# Mutating a nanobody against an N-acetyltransferase

The target is ribosomal-protein-alanine N-acetyltransferase from Propioniciclava.

Target sequence: MSPRLARLADAPHIAALEESFPTGRWSLDAWTQEMTSHRAQVLVEGDGESVPLGVAAFSVAGETCDLNRVIVAPAARRGGVALRLLLGGLAWAEEQGATQMMLEVEDGNEPALALYQQIGFVTLARRANYYGPGRDALVMALPLGEQA

Starting nanobody, numbered sequentially rather than by an antibody scheme: QVQLVESGGGLVQAGGSLRLSCAASGNIFGLNLMGWYRQTPGSQRELVATILARNFNSAGNTNYVDSVKGRFTISGDNAKNTVYLQMSSLKPEDTAVYYCNLFDARGIGSDENNYWGQGTQVTVSS

The predicted pose of the binder on its target:
Amino acid sequence: MSPRLARLADAPHIAALEESFPTGRWSLDAWTQEMTSHRAQVLVEGDGESVPLGVAAFSVAGETCDLNRVIVAPAARRGGVALRLLLGGLAWAEEQGATQMMLEVEDGNEPALALYQQIGFVTLARRANYYGPGRDALVMALPLGEQA
Amino acid sequence: QVQLVESGGGLVQAGGSLRLSCAASGNIFGLNLMGWYRQTPGSQRELVATILARNFNSAGNTNYVDSVKGRFTISGDNAKNTVYLQMSSLKPEDTAVYYCNLFDARGIGSDENNYWGQGTQVTVSS
Repeated sequence: MSPRLARLADAPHIAALEESFPTGRWSLDAWTQEMTSHRAQVLVEGDGESVPLGVAAFSVAGETCDLNRVIVAPAARRGGVALRLLLGGLAWAEEQGATQMMLEVEDGNEPALALYQQIGFVTLARRANYYGPGRDALVMALPLGEQA
Repeated sequence: QVQLVESGGGLVQAGGSLRLSCAASGNIFGLNLMGWYRQTPGSQRELVATILARNFNSAGNTNYVDSVKGRFTISGDNAKNTVYLQMSSLKPEDTAVYYCNLFDARGIGSDENNYWGQGTQVTVSS
């Protein structure tokens, strides 16, 4: 199984995947808006008939692409789903002329940090209490293109 | 557009070693994930190991299934356009057809994003 472009018909299945996560859920409308934005791309790994293995949303503003959300079904973890989705987003970001990809991740989220570091993301900054008291975000970036 | 050709399979006694090779006919560098999978009759293909083709020299760019950690090593050779699987301390449970895979992130949206070799048989006798 490999990533593909999300279609509007995927939105209910992506919203169903969100139910596996206790907080930070995007609504069906949020996923639909992301899929219809010309500045965004949503990638999904799934057959389109059930809850997907994973989904990721990216957007470009100027020279920066943001990873806005990535979720992987708990049963599909460690199968490379998140890595393939991220590589897809990086390919799209390069096509859009972005010179970096940026993301925020909670400090202490070791699986996500390890994945981002594996790809080559580096920490640029810390945003204190971003996720609540004592719960900081790390701002990470990956240069793209020749001088990236 | 990319063709993958596996070689190096064969019959080996338990405890032995084999080196599999996967030669690619197209440019595999960039935003590509290469890997080895294996399959026994009646089962789905199982991931064995992956390597990010972006930089074959980085130790952080590989991943392994738990059952092969410490015994198998995936590596790449940019000059030869080739990925290898060094298999050591082989067990009868490692008997399978081994497939090379390339995921090309730039191919998303065009149906040309996932490539498989023909497979090579590895048989480990007790």

All structures and binding effects here are computed, not measured, and may be mistaken.

## CDR3 and CDR1 at the target's N-terminus and helix

Trial 1 makes F103Q in the binder's CDR3, where phenylalanine rests against target S2, P3, R84 and L87. Predicted binding suffers greatly. Q103 touches target L83 and L87, and the nanobody shifts, bringing its Y37, L47 and T50 to target Q118. A polar amide probably cannot replace the ring's broad nonpolar face. The starting design remains the parent, the best design so far.

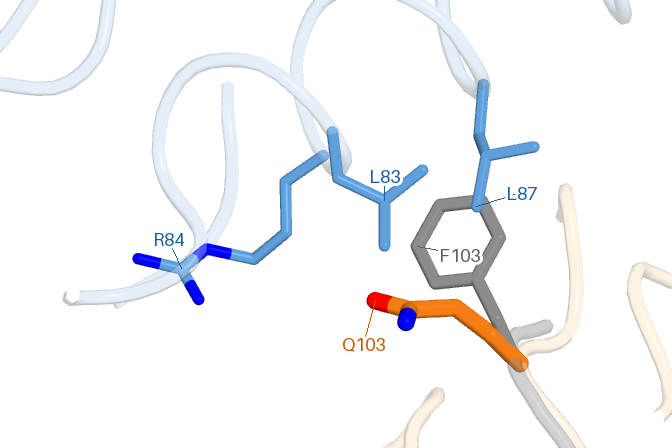
F103Q near target L83, R84 and L87, with the parent overlaid on the new pose (old side chain gray, new orange, target residues blue). Dashes in these pictures mark polar contacts in a single prediction; the text follows the consensus of the predictions, so the two can differ.

Trial 2, L31E/F103Q, adds a mutation of the CDR1 leucine that contacts target L90 and A91. The pair is a large predicted loss for binding. No reliable pose emerges. A charge on that nonpolar patch may be costly, but F103Q is already damaging alone.

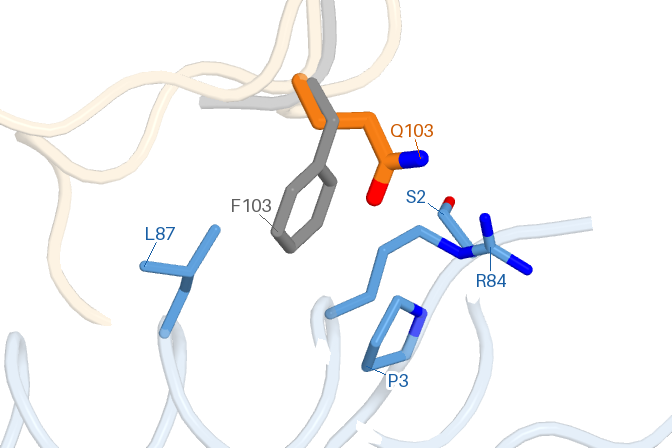
F103Q, overlaid on the parent's pose, near target S2, P3, R84 and L87.

Trial 3 is F29Y/N113T. In CDR1, F29 has no steady contact, while CDR3's N113 hydrogen-bonds to target S2 and the P3 backbone. The computed verdict is stabilizing for binding, and this variant becomes the parent. Y29 grazes target Q147, and T113 keeps only the S2 bond. Binder N114 now also bonds to S2, and binder L52 reaches target I119. These adjustments may explain the gain, but neither mutation can be credited alone.

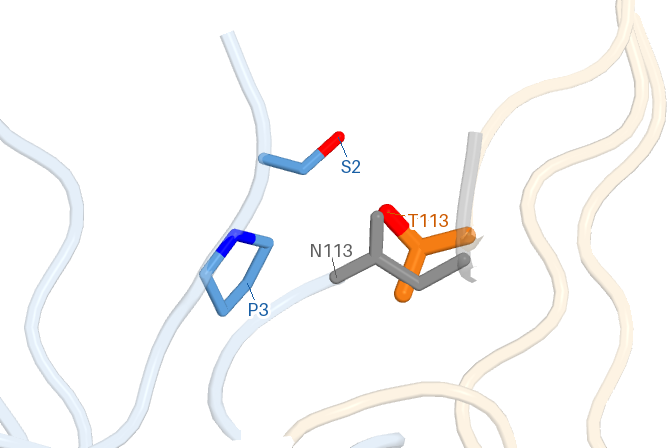
N113T beside target S2 and P3.

Trial 4 repeats F103Q in the new parent, where the ring meets target P3, R84 and L87. It sharply weakens predicted affinity. Q103 again settles on target L83 and L87 in a shifted pose, suggesting that the interface still depends on the ring.

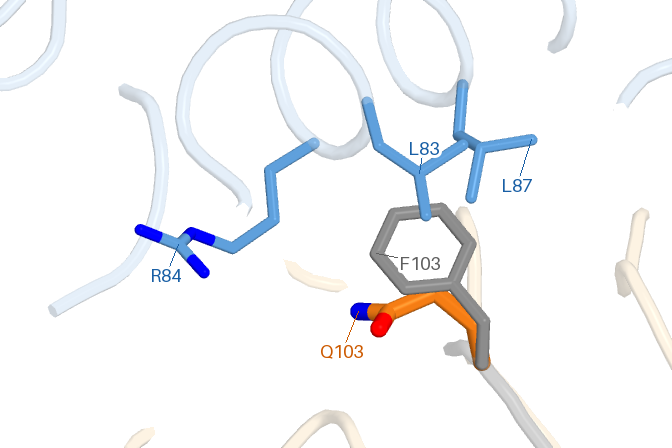
F103Q near target L83, R84 and L87, with the parent overlaid on the new pose.

Trial 5, L33Q/F103R, replaces the same ring and the CDR1 leucine lying against target L83. With both mutations, modelled binding suffers badly. The nanobody cannot be placed with confidence, plausibly because two hydrophobic contact residues have become polar or charged.

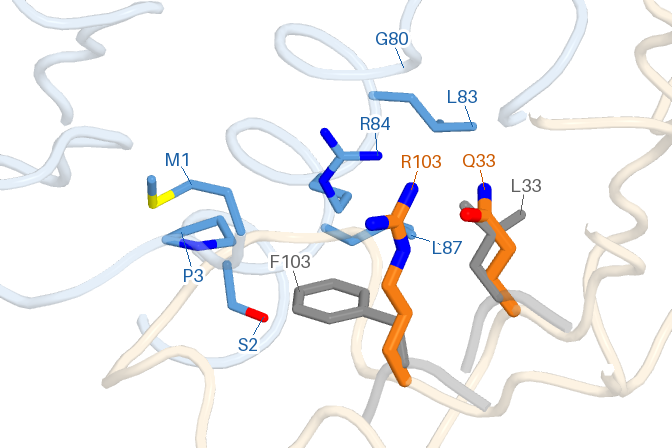
L33Q/F103R, overlaid on the parent's pose, near target residues including P3, L83, R84 and L87.

## CDR2 and the neighboring loops

Trial 6 makes R54N/R106N. In CDR2, R54 hydrogen-bonds to the target's P143 backbone, and in CDR3, R106 forms a salt bridge with target E94. This is a predicted loss for binding. N54 finds no steady partner, and N106 only brushes target A91. Short, neutral asparagines probably lack the reach and charge for the old interactions.

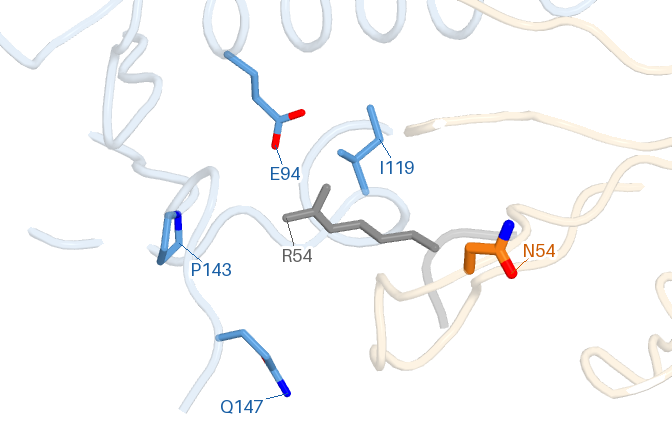
R54N with target E94, I119, P143 and Q147.

Trial 7, F103V, puts a small hydrophobic residue where the ring covers target P3, R84 and L87. The prediction is strongly destabilizing for binding. V103 retains only L87, the pose moves, and binder L52 leaves its partners. A new salt bridge from binder R54 to target E94 does not compensate. Position 103 appears to need size as well as hydrophobicity.

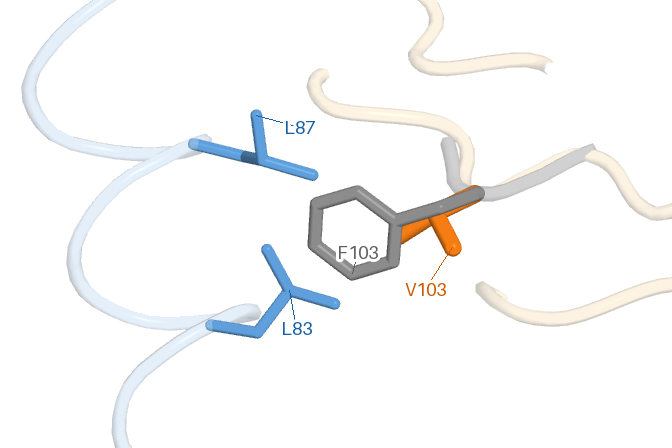
F103V near target L83 and L87, with the parent overlaid on the new pose.

Trial 8, R106S/I108K, changes the arginine paired with target E94 and the CDR3 isoleucine nestled against target P3, R4 and L43. Expected affinity weakens greatly. Neither new residue holds a contact, and the nanobody repositions. Lost charge pairing and lost packing may both contribute, and target R4 could repel the lysine.

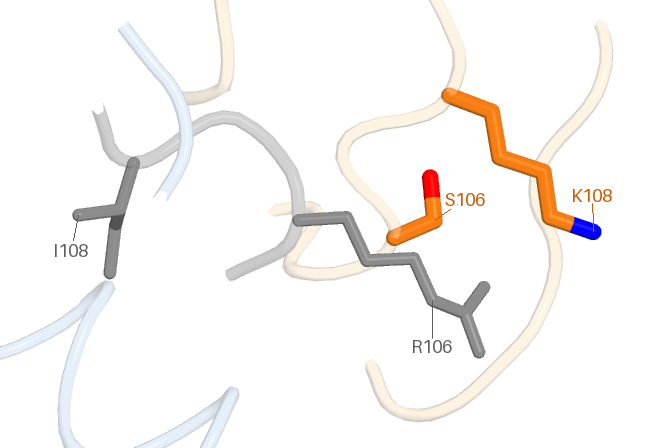
R106S/I108K, with the parent overlaid on the new pose and no target residue close enough to draw.

Trial 9, L31A/L52G, trims two leucines: L31 touches target L90 and A91, and CDR2's L52 touches target L87, Q118 and I119. Here predicted binding suffers severely. Neither replacement keeps a steady contact, presumably because both are too small to reach this largely nonpolar surface.

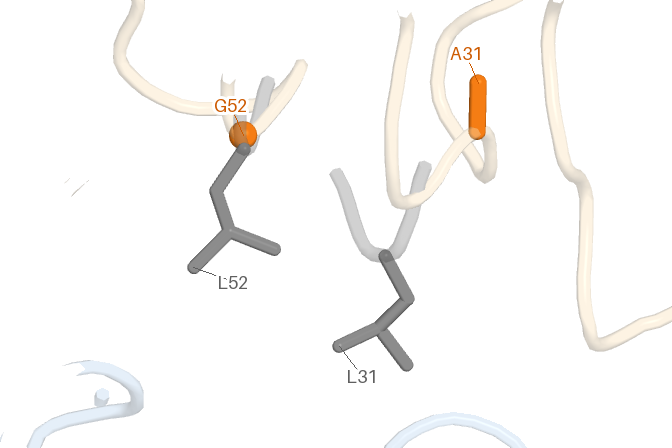
L31A/L52G, with the parent overlaid on the new pose and no target residue within drawing range.

Trial 10, L52R/N114G, replaces that CDR2 leucine and the CDR3 asparagine bonded to target S2. The combination is a large computed loss for binding. In an altered pose, R52 touches target L87 and hydrogen-bonds to the I119 backbone, while G114 loses contact. The new bond probably cannot repay both a charge beside hydrophobic residues and the missing S2 bond.

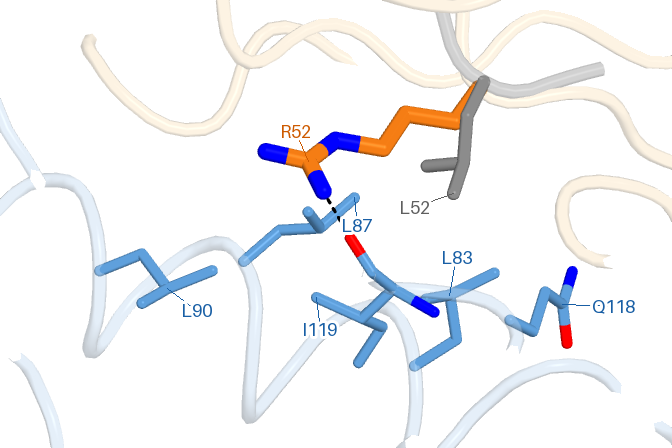
L52R among target L83, L87, L90, Q118 and I119.

Trial 11, L52V/F103M, exchanges two residues that share target L87 for other hydrophobic ones. The modelled verdict is destabilizing, though less so than in the other trials at 103. V52 touches target L83 instead of its old partners, M103 keeps target R84 and L87 but loses P3, and binder T113 releases target S2. Methionine may partly fill the ring's space. The parent still carries only F29Y/N113T.

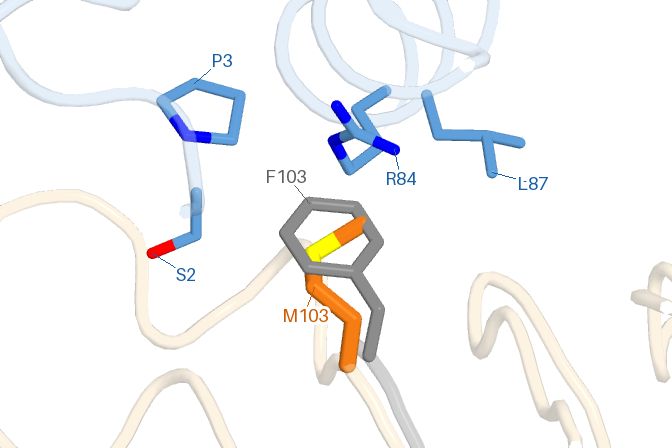
F103M with target S2, P3, R84 and L87.

## The surface around target A91 and E94

Trial 12 makes G30R at a CDR1 glycine with no steady target contact. It improves predicted affinity and is carried into the parent. R30 forms a salt bridge with target E94, the likely source of the gain, and binder I108 reaches target L5. In exchange, binder L31, L52 and T113 lose target A91, Q118 and S2, respectively.

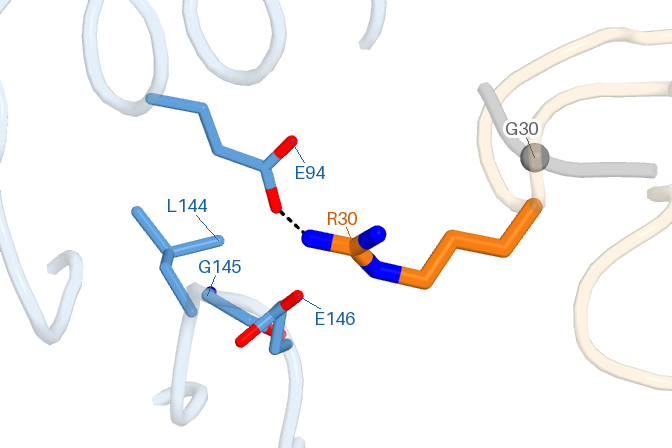
G30R with target E94, L144, G145 and E146.

Trial 13 is R54S/R106P. In this parent, R54 only skims target I119, L142, P143 and A148, and R106 grazes target A91 rather than pairing with E94. Computed binding suffers greatly. S54 brushes target E94 and G145, P106 has no steady partner, and the pose shifts, taking binder F103 and I108 off target P3. The arginines' light contacts hardly explain so large an effect; proline may distort CDR3.

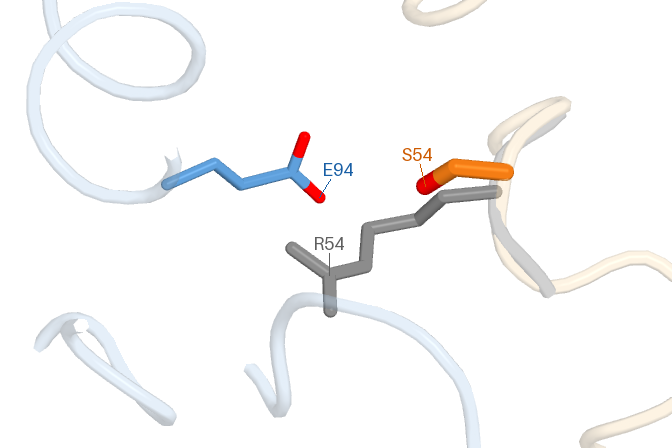
R54S near target E94, with the parent overlaid on the new pose.

Trial 14, R54F/R106L, makes the same lightly engaged arginines hydrophobic. It is a predicted loss for binding, so the parent stands. F54 makes only glancing contact with target L87 and I119, L106 lies against target E95, and binder I108 loses target L5. Other contacts appear, so the cause is unclear, although removing positive charge near acidic E94 and E95 may matter.

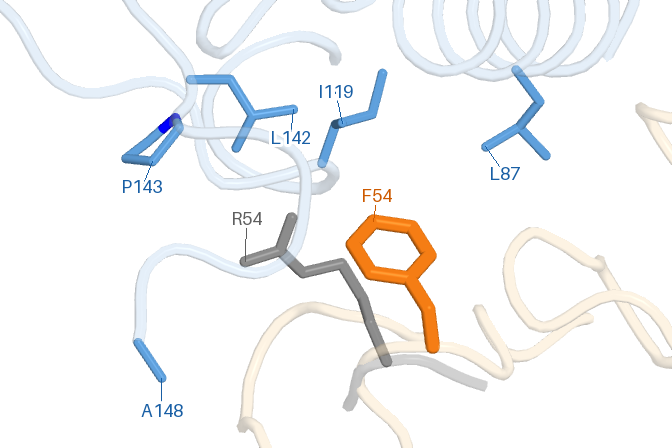
R54F with target L87, I119, L142, P143 and A148.

Trial 15 makes L31F/A105P, where L31 touches target L90 and CDR3's A105 touches target L87. The predicted verdict is stabilizing for binding, and both mutations are kept. F31 spreads across target L87, L90, E94, L142 and L144. P105 keeps L87 and adds target A91, which binder Y29 also reaches. The ring probably fills space that leucine leaves open, and proline may stiffen the loop, but their contributions are not separated.

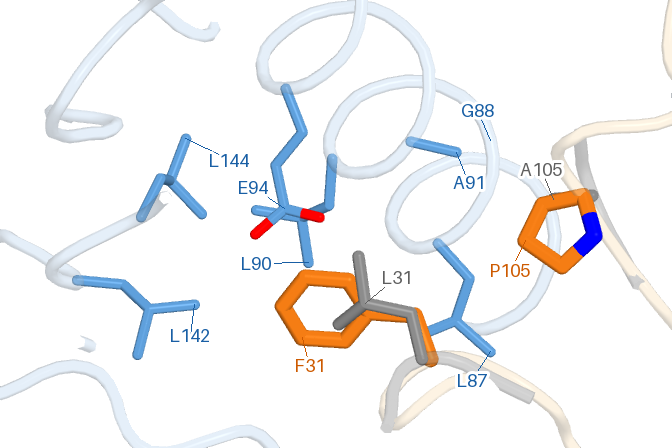
L31F/A105P with target L87, G88, L90, A91, E94, L142 and L144.

## The whole interface

The best design carries F29Y/G30R/L31F/A105P/N113T. It has a confidently modelled interface and is predicted to bind far better than the start.

Its sequence: QVQLVESGGGLVQAGGSLRLSCAASGNIYRFNLMGWYRQTPGSQRELVATILARNFNSAGNTNYVDSVKGRFTISGDNAKNTVYLQMSSLKPEDTAVYYCNLFDPRGIGSDETNYWGQGTQVTVSS

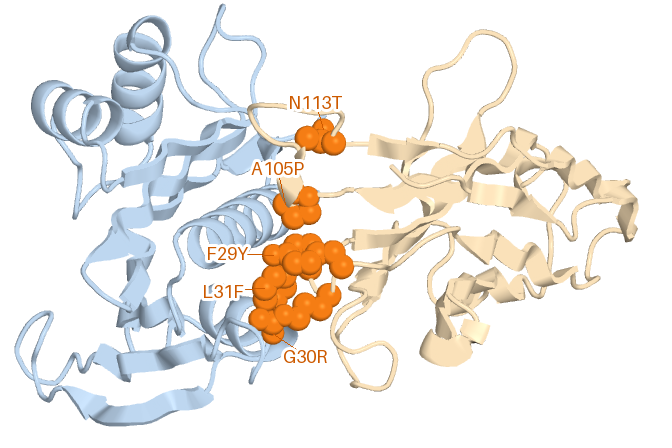
The final complex, with the target pale blue, the binder pale orange and the mutated side chains as orange spheres.

The predictions favor a binder that covers the target helix around L87 with large hydrophobic side chains. The clearest case is binder F103, against target P3, R84 and L87, where glutamine and valine each fare far worse on their own. Evidence from paired mutations supports an aromatic ring at binder position 31, leucines at 33 and 52, proline at 105, and isoleucine at 108 against the target's N-terminal segment.

Around this core, the predictions favor matched polar groups: binder R30 and Y29 facing target E94, binder R54 reaching the target backbone, and binder N114 bonding to target S2. They argue against shrinking the core residues, making them polar or charged, or replacing the binder's arginines at 54 and 106 together, even when those arginines seem to touch very little.